The target is a SpoU class tRNA/rRNA methylase from Mycoplasmatota: MKLYLSGKNSIREAIENKVEIKKIFLINKKDYESIYKDIIVEYTNLQTLNELVKTNHQNIVAELKEFNYFSLENIIKDKADKVLILDHIQDSFNFGSILRSANAFGWNYIIIPSKRSVEINDVALKVSSGGFYNVKIIKIDSLIVAINFLKEHGFWIYGSMLDENSFEIKNAPINFPIGLIIGNEHSGLSKTMINSLDVKVKIMMSGTVQSLNAAVATGILLHDLSKKSR

The starting design is an 89-residue minibinder: GEELRERRKRLRMAKALYEEFIEQAEGVIAEDREEVAAIRARGADGSLDPEEAAGDAEYEAYLLEFIAKTEARVASDKAQLAEVKRLLQ

In silico complex, binder last:
Amino acid sequence: MKLYLSGKNSIREAIENKVEIKKIFLINKKDYESIYKDIIVEYTNLQTLNELVKTNHQNIVAELKEFNYFSLENIIKDKADKVLILDHIQDSFNFGSILRSANAFGWNYIIIPSKRSVEINDVALKVSSGGFYNVKIIKIDSLIVAINFLKEHGFWIYGSMLDENSFEIKNAPINFPIGLIIGNEHSGLSKTMINSLDVKVKIMMSGTVQSLNAAVATGILLHDLSKKSR
Amino acid sequence: GEELRERRKRLRMAKALYEEFIEQAEGVIAEDREEVAAIRARGADGSLDPEEAAGDAEYEAYLLEFIAKTEARVASDKAQLAEVKRLLQ
């Protein structure tokens, strides 16, 4: 799969993180920077850039050298004990923040659905601040297939819900290996995902803080559920 | 006791995450504002051909929209951070 970055700052960050870039497309000759010296640069036009990327302005676009999604089998081969499952996250800013937190707290495998979900793009890469390059992303047609695979290999499946039967996270039993499902920003976990959970957790805050930013809530979950000892 | 200690621990974690996300987002805003200024300087220079000028105009519009969305998120996160800080006092 080809991945494109848009904008001078995103491309500079990618180069600084040693991401291999296949080619840089420029329109404006004044946008050339010396850090591109070992990269193929092609001067082109606006129509060509618009054909490369759908949603982003493209005065400058970089084509990354081959981006590879991982497979479910890689989780088992790597003996991963923490897997994040995103149930139709659609906001690229939230996705980027989640990737950053996942990297920071050691959740190195992330499963996303192939449809009606955020895709890897320049916004997510910008926001992840390098965290995107350190995680392994699995794109799959059916999240239920992924969850059944994880359960067959001993994973306990967790999800966050404000439900009277949910454990407050401090009191939740923590069983490794663990899979954590994060629901859509607006609708939460789908019914299918709720039915797949082994453990429901909730974050309780005091005072008038009733809703956390989705990325902050996820960060708290990733941190607290990553601890093998309490 | 223990309940108060756990509550404060979670509030401190929320505080740290909001602070990190705000700092990151403000950094992205600052970088994108520098790029907008560079685009405008190129336009004022008069050296661009029409295709370069059109590319710059589209890129500037993208950056301004992204900055506005990011500023709105920062404002929301700062409000939440202020409440978290109040609860920690």

The binder lays two helices across a mixed surface. Target residues F105, V216, G219 and I220 form a hydrophobic patch under helix 1, with R100 nearby. Helix 2 meets the target's F93 and the polar D91, N94 and N213. All structures and binding outcomes here are computed, and none has been measured.

## Step 1: R73→K

Lysine at binder position 73 is expected to hurt. The original arginine, on helix 2, forms a salt bridge with target D91, lies against F93 and hydrogen-bonds to N94. The variant cannot be placed reliably, but charge alone seems insufficient without arginine's flat, branched tip.

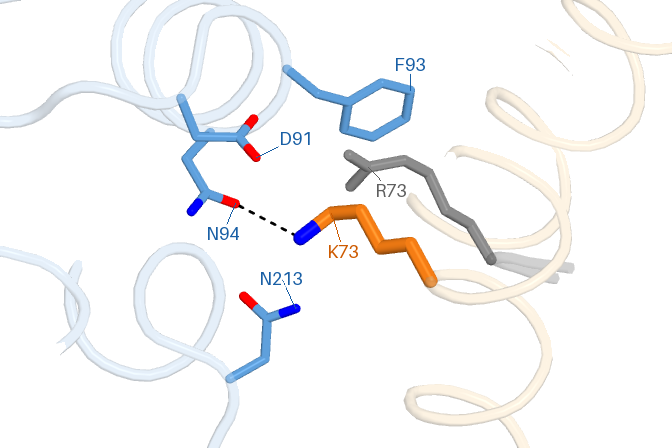
R73→K near target D91, F93 and N94, with the old side chain gray, the new one orange and target residues blue. Here and below, any dashes link polar atoms that lie close in one sampled model; the text counts only contacts that most of the models share.

## Step 2: R73→E

Reversing the charge is expected to hurt badly. The modelled pose is uncertain, though an acid facing target D91 would plausibly turn attraction into repulsion.

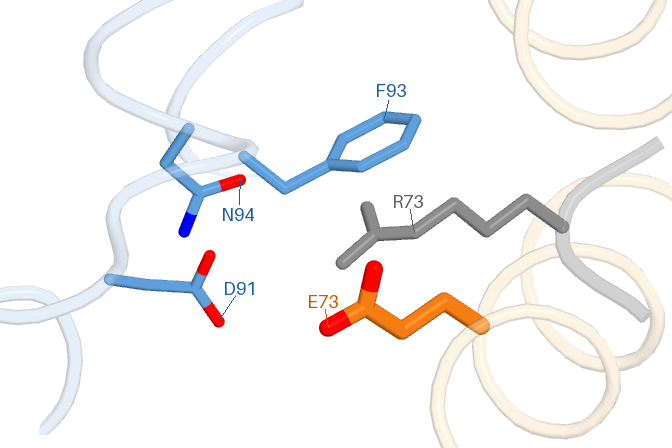
R73→E beside target D91, F93 and N94.

## Step 3: L17→I

This helix 1 mutation is expected to hurt. Leucine rests against target V216, G219 and I220, while the variant has no dependable pose. Isoleucine is just as hydrophobic but branches closer to the backbone, so shape probably matters here.

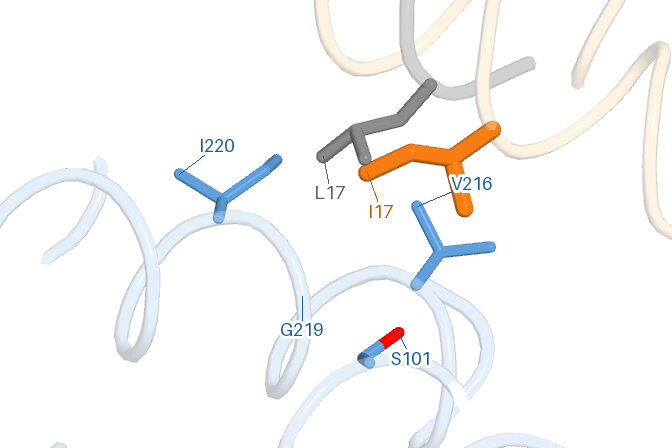
L17→I with target V216, G219 and I220.

## Step 4: E31→S

Serine here should make little difference, so the glutamate stays. Binder position 31 loses its packing against target N9 but retains a backbone hydrogen bond to it, which needs no particular side chain.

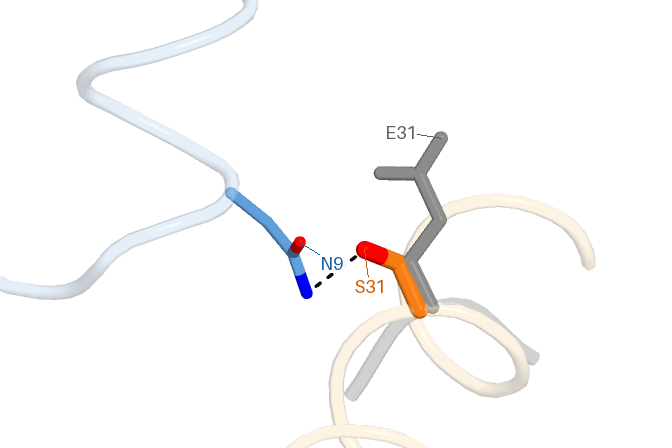
E31→S next to target N9.

## Step 5: R73→Q

Glutamine is expected to hurt a great deal. It can donate hydrogen bonds, but it is shorter than arginine and cannot form the salt bridge to target D91. Without a trustworthy pose, that explanation remains an inference.

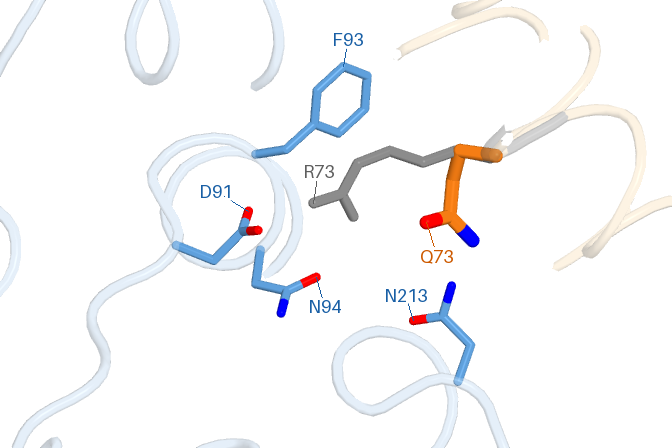
R73→Q laid onto the earlier design's pose, with target D91, F93 and N94.

## Step 6: M13→Y

A tyrosine at this helix 1 position is expected to hurt. Methionine fits among target F105, I220 and H223. A rigid ring with a polar tip may suit that space less well than a flexible chain, although the variant's placement is unresolved.

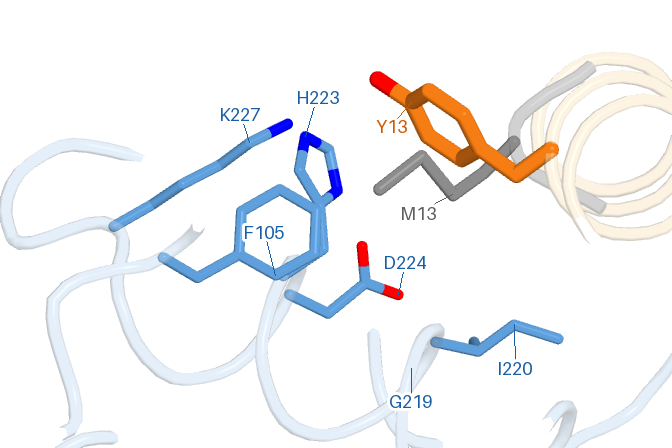
M13→Y among target F105, I220 and H223.

## Step 7: E3→A

No real change is predicted for alanine near the binder's N-terminus. Both side chains only graze target K170. Elsewhere, binder E31 gains a hydrogen bond to target N9, and binder F66 loses contact with target F93. The mutation is not kept.

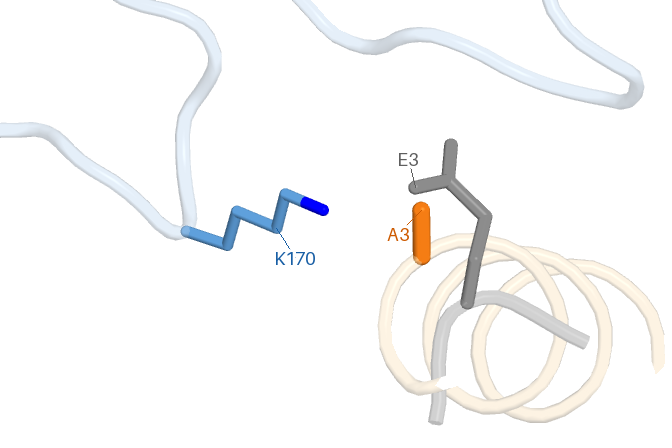
E3→A near target K170.

## Step 8: E3→W

Tryptophan is expected neither to help nor to hurt. Even this large ring hardly reaches target K170, suggesting that position 3 lies at the fringe of the interface.

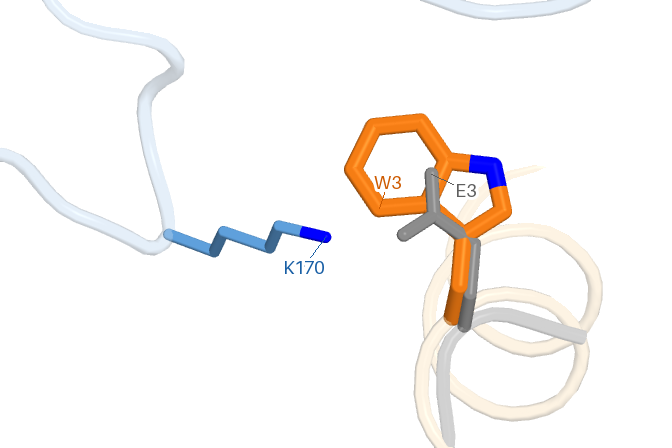
E3→W near target K170.

## Step 9: D77→T

On helix 2, this swap is expected to hurt. Aspartate hydrogen-bonds to target N213, whereas threonine only brushes it, and the binder shifts. Binder F21 gains contact with target F93, and binder E31 with target N56 and K126. However, binder L17 and Y18 lose their packing on target V216 and N213, respectively. The aspartate may help hold the helices in position. The starting design remains the current lead.

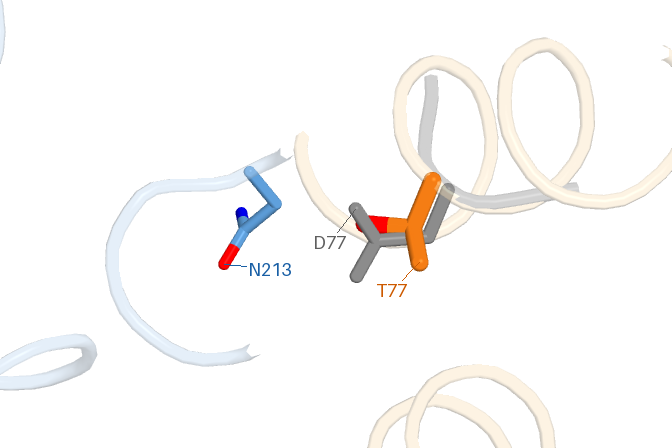
D77→T by target N213, with the old binder laid onto the new pose.

## Step 10: R10→L

Leucine on this turn of helix 1 is expected to help, and it joins the current lead. Arginine skims target residues including I169, K170, I203 and M205 without settling on any. Leucine packs against I169, and a compact nonpolar group probably suits these largely hydrophobic surroundings better than a long, charged one.

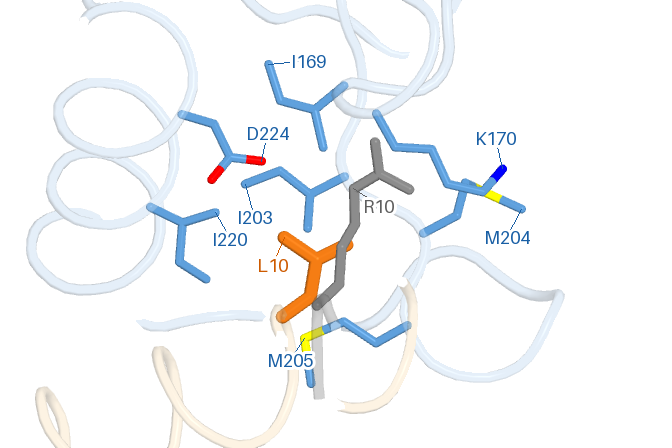
R10→L with target I169, K170, I203 and M205.

## Step 11: E3→A

Alongside L10, this mutation is predicted to be neutral. Contact with target K170 is again marginal for either residue, and the current lead keeps E3.

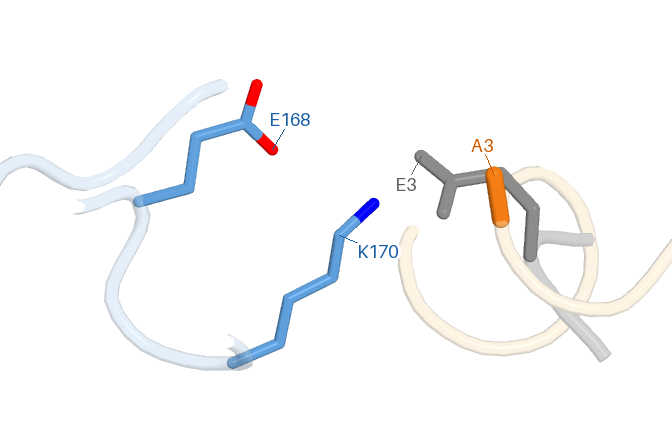
E3→A near target E168 and K170.

## Step 12: Y62→M

Methionine is expected to help and is carried forward. This helix 2 tyrosine meets target N56 and D122 in the starting model, but has no consistent partner in the current lead. Methionine lies against target K54, perhaps using the lysine's hydrocarbon stem. Its neighbours engage too: the backbone of binder G55 hydrogen-bonds to target N50, while binder Y59 bonds to target N56 and rests on H57.

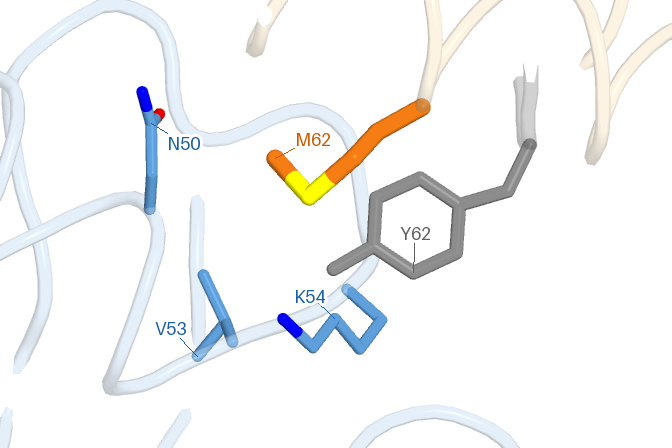
Y62→M with target N50, V53 and K54.

## Step 13: E52→W

Predicted binding is about level with tryptophan here, so it is not adopted. Glutamate scarcely meets target L46, while the ring covers both I27 and L46. Binder E51 also gains a backbone hydrogen bond to target Q47. The contacts do not explain why no benefit follows.

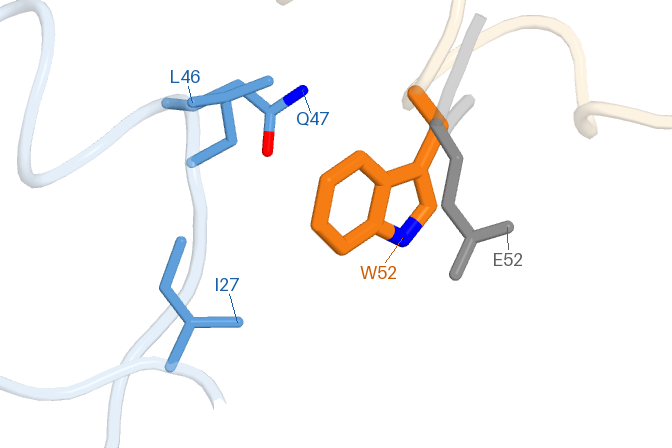
E52→W beside target I27, L46 and Q47.

## Step 14: V28→F

This helix 1 mutation is expected to help greatly, and it enters the current lead. Valine reaches only target K126. Phenylalanine keeps that contact and extends to F93 and V127, probably burying nonpolar surface that the smaller residue leaves open. Binder E3 also ends up near the like-charged target E168, apparently at a tolerable cost.

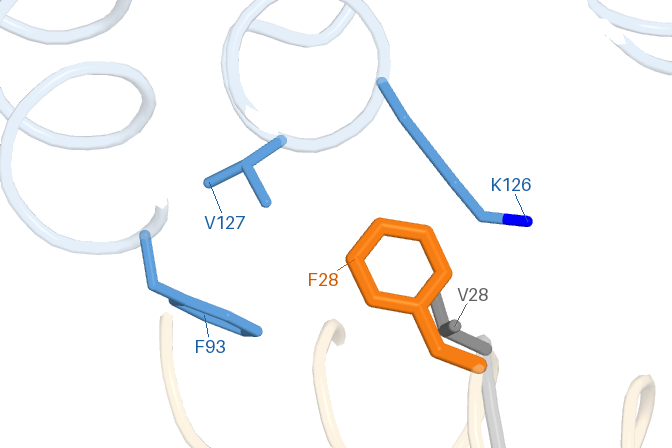
V28→F with target F93, K126 and V127.

## Step 15: E20→N

Asparagine is expected to leave binding much as it is. Glutamate's salt bridge and packing with target R100 give way to a hydrogen bond, and binder Q80 loses its bond to the backbone of target N213. A neutral polar partner seems enough for R100, but E20 stays.

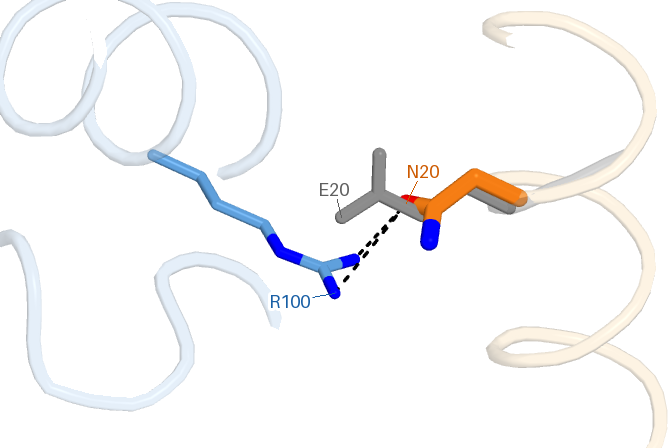
E20→N facing target R100.

## Step 16: E35→Q

Removing this helix 1 charge has little predicted effect. Glutamate lies against target N56 and Q58, and glutamine against N56 alone, so neither the charge nor the Q58 contact looks essential. The current lead is unchanged.

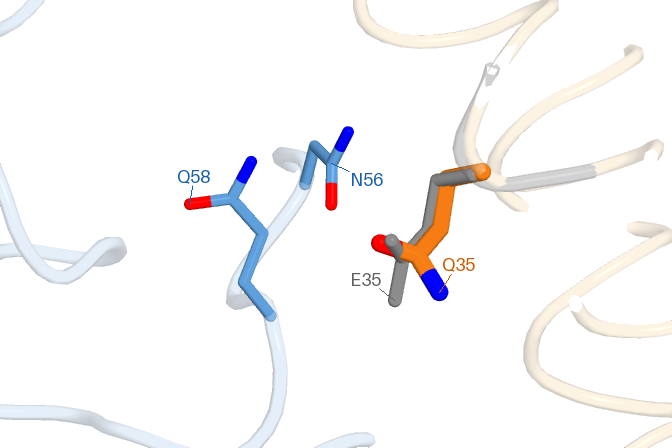
E35→Q near target N56 and Q58.

## Step 17: E35→D

Shortening the same side chain is expected to hurt. Aspartate touches and hydrogen-bonds to target N56, but the Q58 contact goes, as does the backbone bond from binder E31 to N56. Since glutamine also gives up Q58, the shorter reach or the lost backbone bond is the likelier cause.

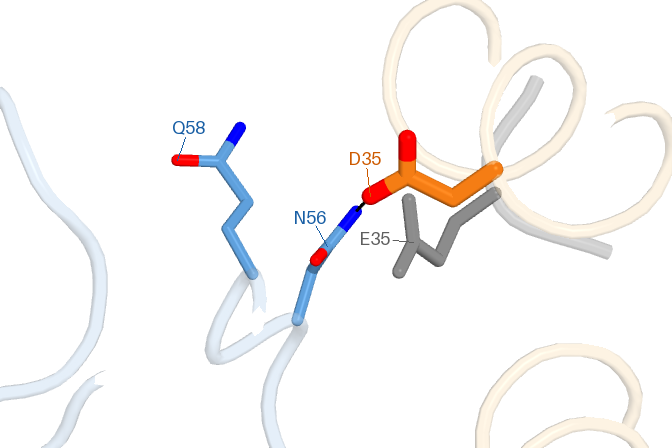
E35→D near target N56 and Q58.

## Step 18: A14→L

Leucine here is expected neither to help nor to hurt, and is left out. Alanine makes only glancing contacts, whereas leucine presses against target M205, L212 and I220. Binder L10 trades target I169 for I203 and I220, and binder L17 gains I220, but binder Y18 loses its bond to the backbone of target N213. These gains and losses may cancel.

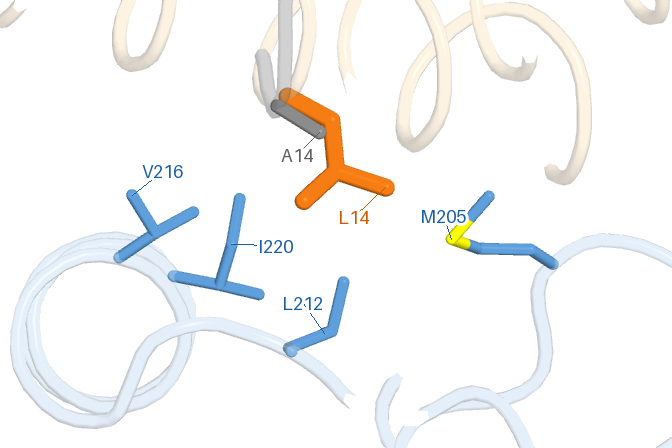
A14→L among target M205, L212, V216 and I220.

## What this target wants

The top-ranked design combines R10→L, Y62→M and V28→F. Its interface is modelled with confidence, and it is predicted to bind far better than the start.

Its sequence is: GEELRERRKLLRMAKALYEEFIEQAEGFIAEDREEVAAIRARGADGSLDPEEAAGDAEYEAMLLEFIAKTEARVASDKAQLAEVKRLLQ

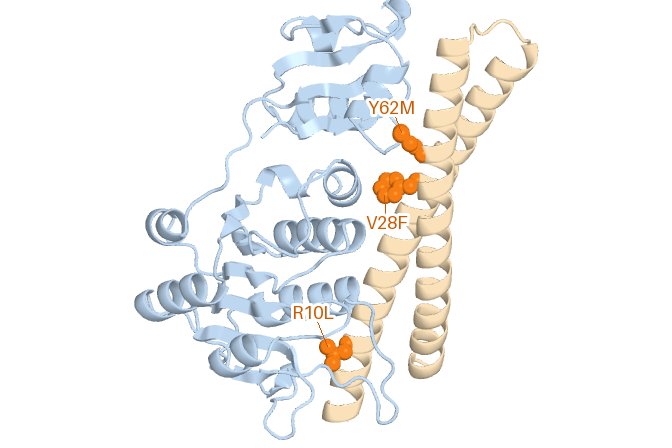
The final complex, with the target pale blue, the binder pale orange and side chains that differ from the start as orange spheres.

Along helix 1, the predictions favor well-fitted hydrophobic side chains. The largest gain comes from phenylalanine at binder position 28, spanning target F93, K126 and V127. Leucine suits position 10 against target I169, methionine suits 13 against F105 and H223, and leucine suits 17 against V216 and G219.

On helix 2, they favor methionine at 62 beside target K54, arginine at 73 for target D91, F93 and N94, and aspartate at 77 for target N213.

They argue against replacing binder R73, even with lysine, and against isoleucine at 17, tyrosine at 13, threonine at 77 and aspartate at 35, where the longer glutamate or glutamine serves. Positions 3, 14, 20, 31 and 52 tolerate the mutations tried, but extra bulk at 14 or 52 adds contact without improving predicted binding.